The target was a bacterial transcriptional regulator of the BolA protein family.

Target sequence: MAMQAQEIEDLIRAEFPNAKITITDLAGDGNHYAAEVIDESFKGKNRVQQQRAVYAALKGKMDGSNGELHALALTTKAPD

Starting antibody Fv (heavy chain H: and light chain L:, each numbered sequentially; target residues carry no prefix): VH: EVQLEQSGAELMKPGASVKISCKATGYSITTYFMEWIKQRPGHSLEWIGEILVRSGKTYYNEKVKGKVTFTADASSNTAYMQLSSLTSEDSAVYYCARVNYLGDYWGQGTTLTVSS VL: DIELTQSPATLSVTPGDSVSLSCRASQSVYDFLHWYQQKSHESPRLLIKYADELESGIPSRFSGSGSGTDFTLSINSVETEDFGVYFCQQILGSPRTFGGGTKLDIK

The predicted pose of the binder on its target:
Amino acid sequence: MAMQAQEIEDLIRAEFPNAKITITDLAGDGNHYAAEVIDESFKGKNRVQQQRAVYAALKGKMDGSNGELHALALTTKAPD
Amino acid sequence: EVQLEQSGAELMKPGASVKISCKATGYSITTYFMEWIKQRPGHSLEWIGEILVRSGKTYYNEKVKGKVTFTADASSNTAYMQLSSLTSEDSAVYYCARVNYLGDYWGQGTTLTVSS
Amino acid sequence: DIELTQSPATLSVTPGDSVSLSCRASQSVYDFLHWYQQKSHESPRLLIKYADELESGIPSRFSGSGSGTDFTLSINSVETEDFGVYFCQQILGSPRTFGGGTKLDIK
Repeated sequence: MAMQAQEIEDLIRAEFPNAKITITDLAGDGNHYAAEVIDESFKGKNRVQQQRAVYAALKGKMDGSNGELHALALTTKAPD
Repeated sequence: EVQLEQSGAELMKPGASVKISCKATGYSITTYFMEWIKQRPGHSLEWIGEILVRSGKTYYNEKVKGKVTFTADASSNTAYMQLSSLTSEDSAVYYCARVNYLGDYWGQGTTLTVSS
Repeated sequence: DIELTQSPATLSVTPGDSVSLSCRASQSVYDFLHWYQQKSHESPRLLIKYADELESGIPSRFSGSGSGTDFTLSINSVETEDFGVYFCQQILGSPRTFGGGTKLDIK
């Protein structure tokens, strides 16, 4: 049910091979994560475009629970 | 330059098995999904499934369960799709593809003809 | 499976015409829809990702719109190189599925 941090990172990296990815287990519970994804491809994209691509990378693996989508706090940005 | 090069055309008899290869150059296949897609003449594209080589995870279209197996060899940077118990319905062009946010790359296709 | 229905099946036009191709999903796929072009004897090529994002290197006369269940690929002022078959693909559900295609022919 709960997705481990490494699994989340692996899925995101498959979509964004060169991204800097930081996954934080917010409560140490394996159910609530924050992800920061920094990628060159985000240049010129708005936040909706960036975040939908990251959510799509998870390939519905968060669909084991409707709560899993709100259990990932996502920050996306282009490199400085 | 990223390129996907597939093995050549195959003429097979019903009941046999075949293994189609997809060799990548310009990147490591371990990083992201390799997609496999079927296209019969005059038909649409049909998603067969995908493999994430780093984790060994595979996802198959339920319609091909038991017919298709994905493998990969990281040392040769090559992905494989094996089809078993061939029938005339398996006659098609088969593509490997890498599709992600950075773009799409497709193999040239492998034509499989199953004829009795 | 999420079914995608493309219409029309064939569209005959003269270069310079503007056209719209329809893709309808059997259930909402939100924005998770791609468009591909396939010319005769070639592999498919990605045109539009996530309903409305033009892929790098694709001419700006192509555009995508829609969300949920109804999607449109538009080509403003068709050029001779644009003739071929166009497929939509949904990437929300498993299995991923393609529409049946719209063939764009010269009139």

All structures and effects reported here came from computational prediction of the interface, and none was measured.

L:Glu53→Tyr was predicted to make binding weaker. In the parent, this CDR-L2 glutamate formed salt bridges with Lys45 and Arg52 and lay against Gln49. The variant could not be placed reliably on the target. Tyrosine is bulkier and uncharged, so it probably left this basic patch without an important partner. The starting design remained the parent.

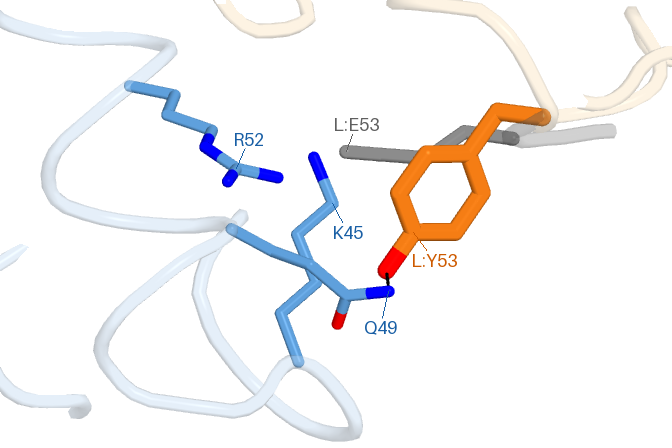
L:Glu53→Tyr near Lys45, Gln49 and Arg52, with the old side chain in gray, the new one in orange and target residues in blue. Here and below, any dashes link polar atoms that lie close in one sampled model; a bond that most other predictions lack is treated as absent in the text.

Following L:Glu53→Thr, the modelled complex was less stable, and the edit was dropped. The binding orientation was again uncertain. Threonine is small and polar but cannot form the salt bridges to Lys45 and Arg52. A loss with both a large and a small neutral residue suggested that the missing charge mattered more than size.

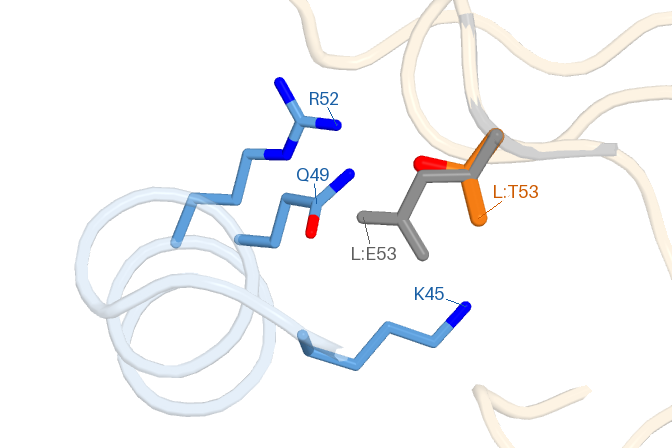
L:Glu53→Thr laid onto the parent's pose, with Lys45, Gln49 and Arg52.

The H:Asn100→Lys edit compromised predicted affinity and was not kept. The CDR-H3 asparagine had rested against Glu15. A lysine might in principle pair with that acid, but no dependable arrangement of the complex emerged. The long, charged side chain may have been hard to accommodate where the loop met the target helix.

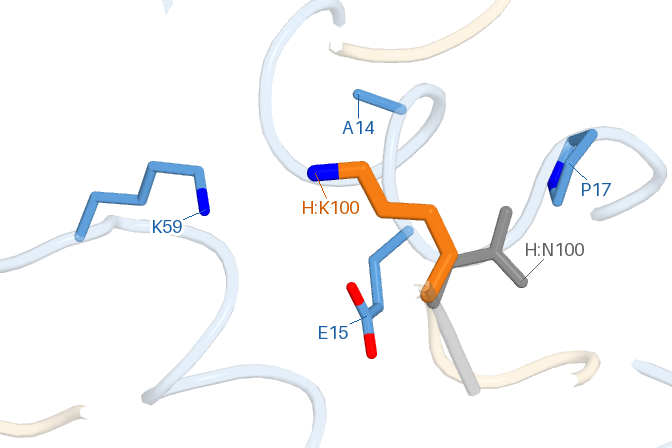
H:Asn100→Lys superimposed on the parent's pose, with Ala14, Glu15, Pro17 and Lys59.

In silico, L:Glu53→Lys lowered affinity, and the parent was retained. The edit put a positive charge where the glutamate had bridged Lys45 and Arg52, presumably turning attraction into repulsion. As with the neutral replacements, the model did not settle on a binding mode.

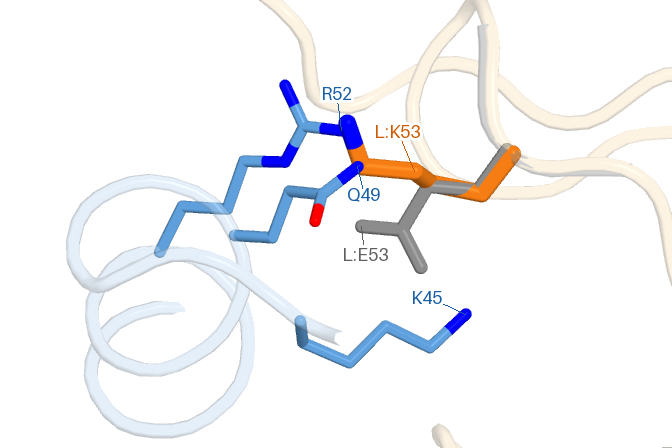
L:Glu53→Lys laid onto the parent's pose, beside Lys45, Gln49 and Arg52.

Incorporating H:Tyr101→Leu reduced predicted affinity, so the tyrosine stayed. This CDR-H3 residue had packed against Glu15, Phe16, Ser41, Lys45 and Ala53, and its backbone was hydrogen-bonded to Glu15. The variant's position on the target was poorly defined. Leucine keeps the backbone groups but lacks the reach and flat surface of the ring, which was probably needed to span this site.

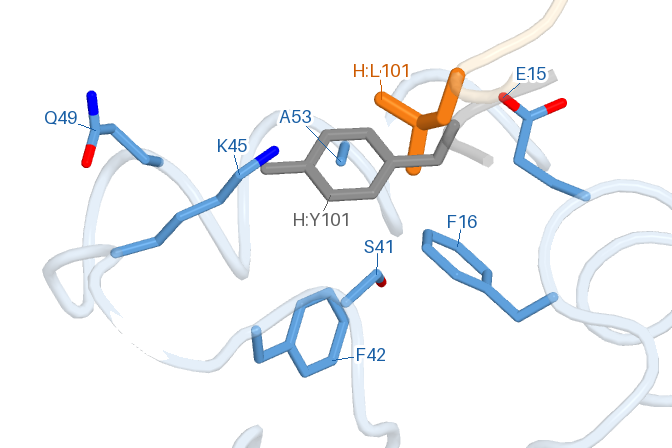
H:Tyr101→Leu among Glu15, Phe16, Ser41, Phe42, Lys45, Gln49 and Ala53.

L:Tyr50→Gln made computed binding weaker and was discarded. The CDR-L2 tyrosine had covered Arg52, Ala53 and Ala56 on a target helix, whereas the variant had no well-supported placement. Alanine methyl groups and the aliphatic stem of an arginine offer a largely nonpolar surface, which a polar amide probably matched poorly.

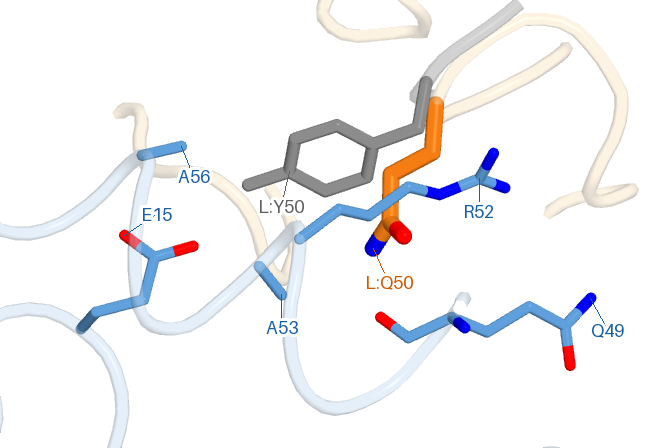
L:Tyr50→Gln overlaid on the parent's pose, with Glu15, Gln49, Arg52, Ala53 and Ala56.

Following L:Asp52→Gly/L:Glu53→Tyr, the predicted complex was less stable, and neither edit was kept. The pair removed neighbouring CDR-L2 acids that had both formed salt bridges with Arg52, along with the link to Lys45, and the docking became uncertain. Because L:Glu53→Tyr was unfavorable alone, the effect of the glycine could not be established.

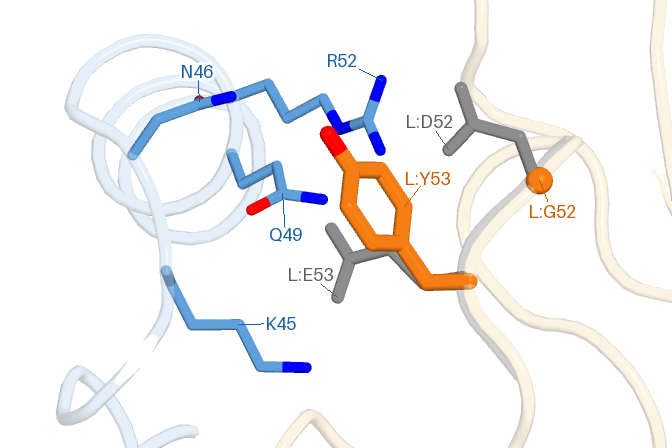
L:Asp52→Gly/L:Glu53→Tyr laid onto the parent's pose, with Lys45, Asn46, Gln49 and Arg52.

The H:Asn100→Pro/L:Asp52→Asn edits compromised modelled affinity, leaving the parent unchanged. No reliable bound structure was obtained. Proline could have distorted CDR-H3 where the asparagine had touched Glu15, while the light-chain edit preserved shape but removed the charge that paired with Arg52. Either or both could have been responsible.

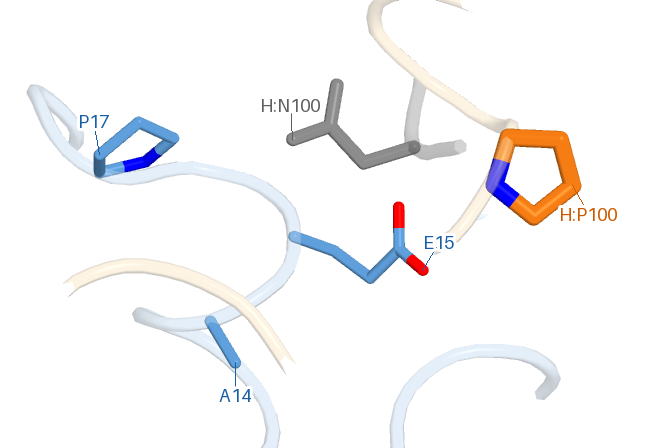
H:Asn100→Pro with Ala14, Glu15 and Pro17.

In silico, H:Leu102→Ile raised affinity, and this variant became the parent. Both side chains packed against Pro17 in a target loop, so the differences lay elsewhere. H:Asn100 gained a hydrogen bond to the backbone of Ala14, and H:Tyr101 gained a backbone-to-backbone hydrogen bond with Glu15. Meanwhile, H:Glu50 lost its packing against Lys59, and H:Lys57 lost its salt bridge with Glu7. The β-branched isoleucine may have held CDR-H3 in a conformation better suited to pairing with the target backbone.

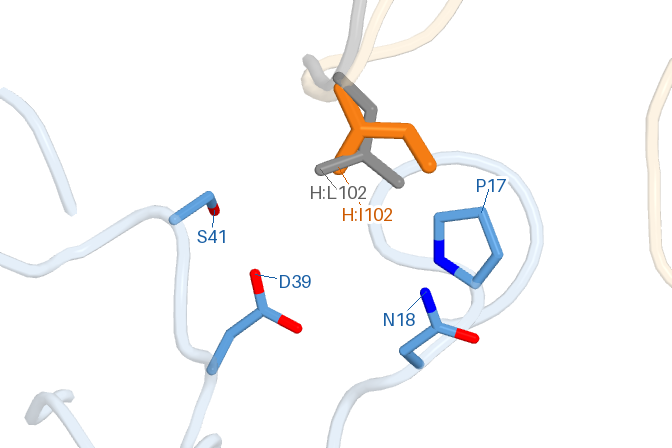
H:Leu102→Ile with Pro17, Asn18, Asp39 and Ser41.

Incorporating L:Tyr50→Leu boosted predicted affinity, and the edit was carried forward alongside H:Ile102. Leucine retained the packing against Arg52 and Ala53 and a backbone hydrogen bond to Arg52. It gave up contact with Ala56 and a hydrogen bond that the tyrosine made to Glu15 in this parent. Elsewhere, the salt bridge between H:Lys57 and Glu7 returned, and L:Glu53 no longer packed against Gln49. The local contacts did not readily explain the gain, but comparison with glutamine suggested that this site needed a nonpolar surface and could do without an aromatic ring.

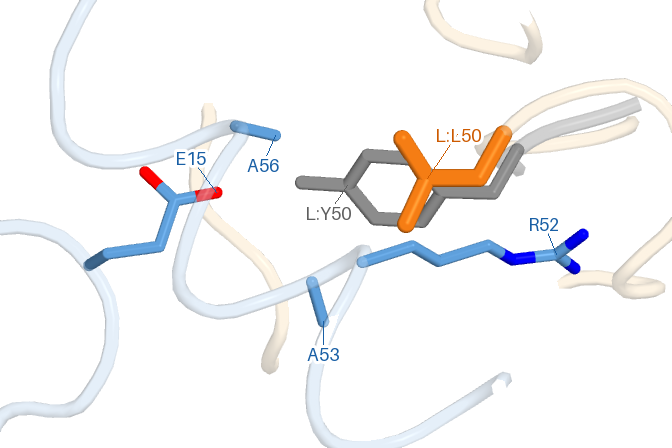
L:Tyr50→Leu with Glu15, Arg52, Ala53 and Ala56.

H:Lys57→His/H:Tyr59→Pro was predicted to weaken binding and was not adopted. In CDR-H2, the histidine only grazed Lys61 and did not reproduce the lysine's salt bridge with Glu7. The proline made no persistent contact, where the tyrosine had lightly touched Glu7 and Lys61. H:Leu52 gained packing against Ala14 and H:Arg54 a hydrogen bond to the Asp10 backbone, but H:Asn100 lost its bond to Ala14. The lost polar interactions or a proline-induced change in the backbone may have outweighed these additions, although the edits were not tested separately.

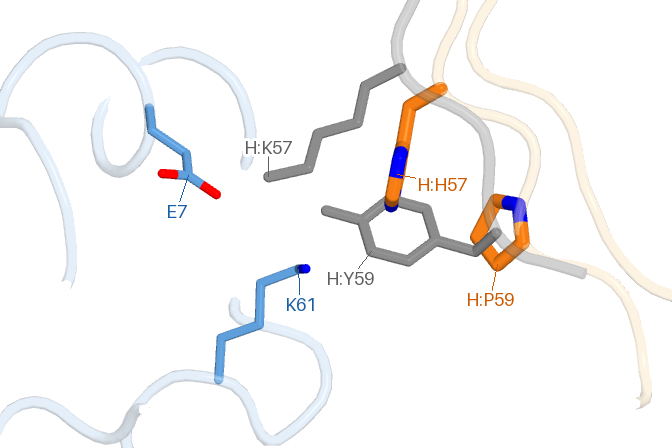
H:Lys57→His/H:Tyr59→Pro with Glu7 and Lys61.

Following H:Thr31→Asp/L:Glu53→Thr, the computed complex was far less stable, and the parent was kept. The CDR-H1 threonine had only brushed Arg13 and Ala14, whereas the glutamate still bridged Lys45 and Arg52. The variant could not be oriented with confidence. L:Glu53→Thr had already been unfavorable in the starting design, so the missing salt bridges probably contributed. With the parent now different, the larger drop could not be assigned to the aspartate.

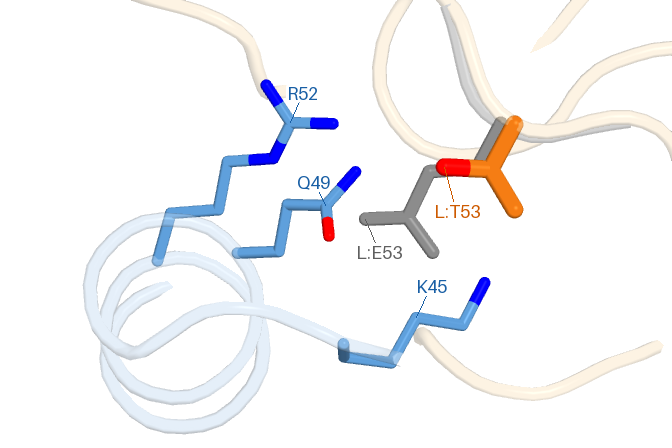
L:Glu53→Thr superimposed on the parent's pose, with Lys45, Gln49 and Arg52.

The H:Glu50→Tyr edit severely compromised predicted affinity and was rejected. This CDR-H2 glutamate had formed a salt bridge with Lys59, and no trustworthy complex was modelled without it. Tyrosine both removed the countercharge and added bulk. The charge may have been especially useful because the like-charged L:Arg96 had lain close to Lys59 in the starting design.

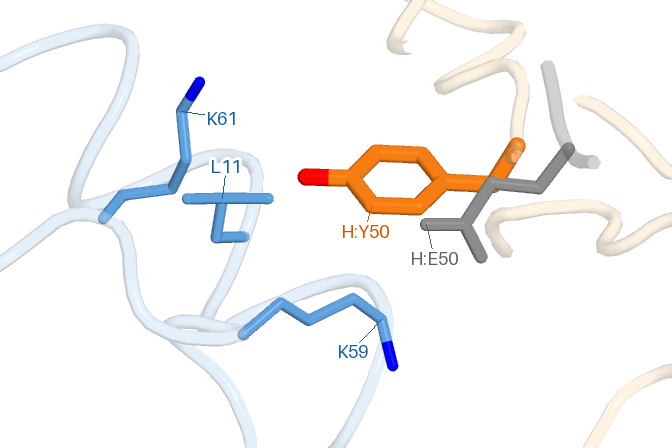
H:Glu50→Tyr with Leu11, Lys59 and Lys61.

In silico, L:Tyr30→Asp/L:Gly93→Glu greatly raised affinity, and the variant became the parent. Neither new acid made a lasting contact with the target. The CDR-L1 tyrosine had only skimmed Asp63, and the CDR-L3 glycine had had no regular partner. The surrounding interface nevertheless rearranged: H:Phe33 moved its packing, and H:Glu50 its salt bridge, from Lys59 to Lys61, while L:Phe32 exchanged Arg52 for Lys59. The added negative charge may have complemented this basic region at longer range, or the edits may have reshaped their loops. Direct contacts did not account for the improvement, and neither edit could be credited individually.

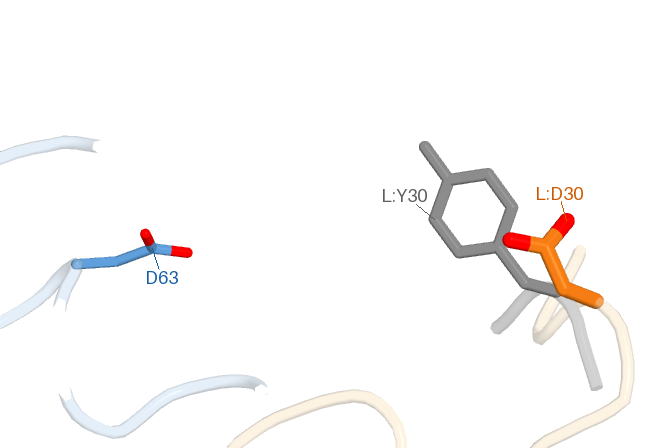
L:Tyr30→Asp with Asp63.

Incorporating H:Asn100→Ser sharply reduced predicted affinity, and the edit was not retained. The asparagine had hydrogen-bonded to the Ala14 backbone and packed against Glu15, whereas the shorter serine made only marginal contact with Glu15. The binder also shifted on the target. H:Tyr101 lost its backbone-to-backbone bond with Glu15 and its packing against Ser41, and H:Ile102 left Pro17. In exchange, H:Tyr101 bonded to the Ala53 backbone, and H:Phe33 and H:Glu50 re-engaged Lys59. In this background, the asparagine appeared to help keep CDR-H3 seated.

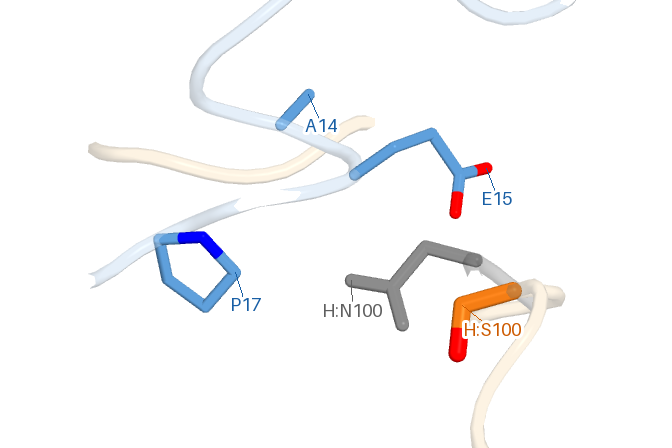
H:Asn100→Ser with Ala14, Glu15 and Pro17.

H:Asn100→Ser/L:Leu92→Ile left predicted binding about the same, and the parent was not replaced. Serine again lacked the hydrogen bond to Ala14, but here it stayed packed against Glu15. In CDR-L3, the isoleucine only lightly contacted Lys59 and Gly60, where leucine had packed against Lys59, and H:Thr31 gained contact with Pro17. The light-chain edit thus appeared to offset the penalty seen with serine alone, although its own contacts did not show how. The bond to Ala14 was evidently dispensable in this setting, suggesting that the seating of the loop mattered more than that particular interaction.

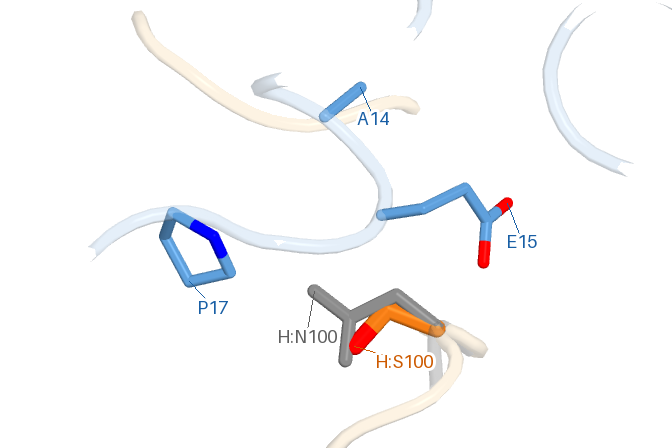
H:Asn100→Ser with Ala14, Glu15 and Pro17.

The best design overall carried H:Leu102→Ile/L:Tyr30→Asp/L:Tyr50→Leu/L:Gly93→Glu. It was predicted to bind far better than the starting design, and its interface was modelled with confidence.

Final sequence: VH: EVQLEQSGAELMKPGASVKISCKATGYSITTYFMEWIKQRPGHSLEWIGEILVRSGKTYYNEKVKGKVTFTADASSNTAYMQLSSLTSEDSAVYYCARVNYIGDYWGQGTTLTVSS VL: DIELTQSPATLSVTPGDSVSLSCRASQSVDDFLHWYQQKSHESPRLLIKLADELESGIPSRFSGSGSGTDFTLSINSVETEDFGVYFCQQILESPRTFGGGTKLDIK

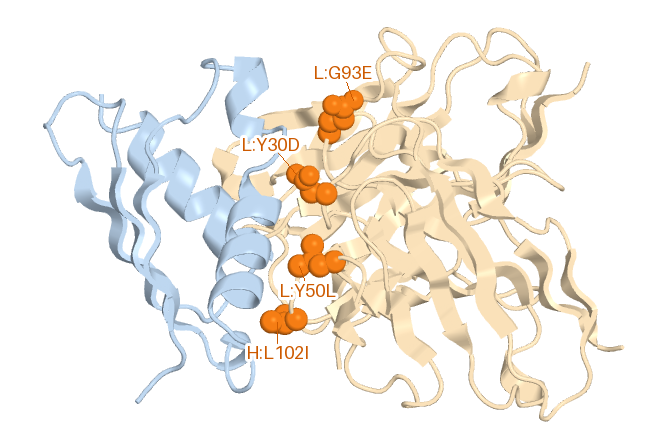
The whole final complex, with the target in pale blue, the binder in pale orange and side chains that differ from the start as orange spheres.

For this target, the predictions favored acidic side chains facing its basic residues. L:Glu53 bridged Lys45 and Arg52, supported at Arg52 by L:Asp31 and L:Asp52, while H:Glu50 paired with Lys59 or, in the best design, Lys61. L:Asp30 and L:Glu93 were favored as a pair despite making no steady contact. At the acidic Glu7, H:Lys57 supplied the opposite charge, although its contribution was not isolated.

The predictions also favored a closely seated CDR-H3, with a compact amide at H:100 against Ala14 and Glu15, tyrosine at H:101 across Glu15, Phe16, Ser41 and Ala53, and isoleucine at H:102 on Pro17. A nonpolar residue, preferably leucine, suited L:50 over Arg52 and Ala53. H:Phe33 and L:Phe32 provided further aromatic packing but were never varied. The changes to avoid, by these predictions, were neutralizing or reversing the charge at L:53, replacing the H:50 acid with tyrosine, putting the polar glutamine at L:50, exchanging the H:101 ring for leucine, and placing lysine, or serine without a compensating edit, at H:100.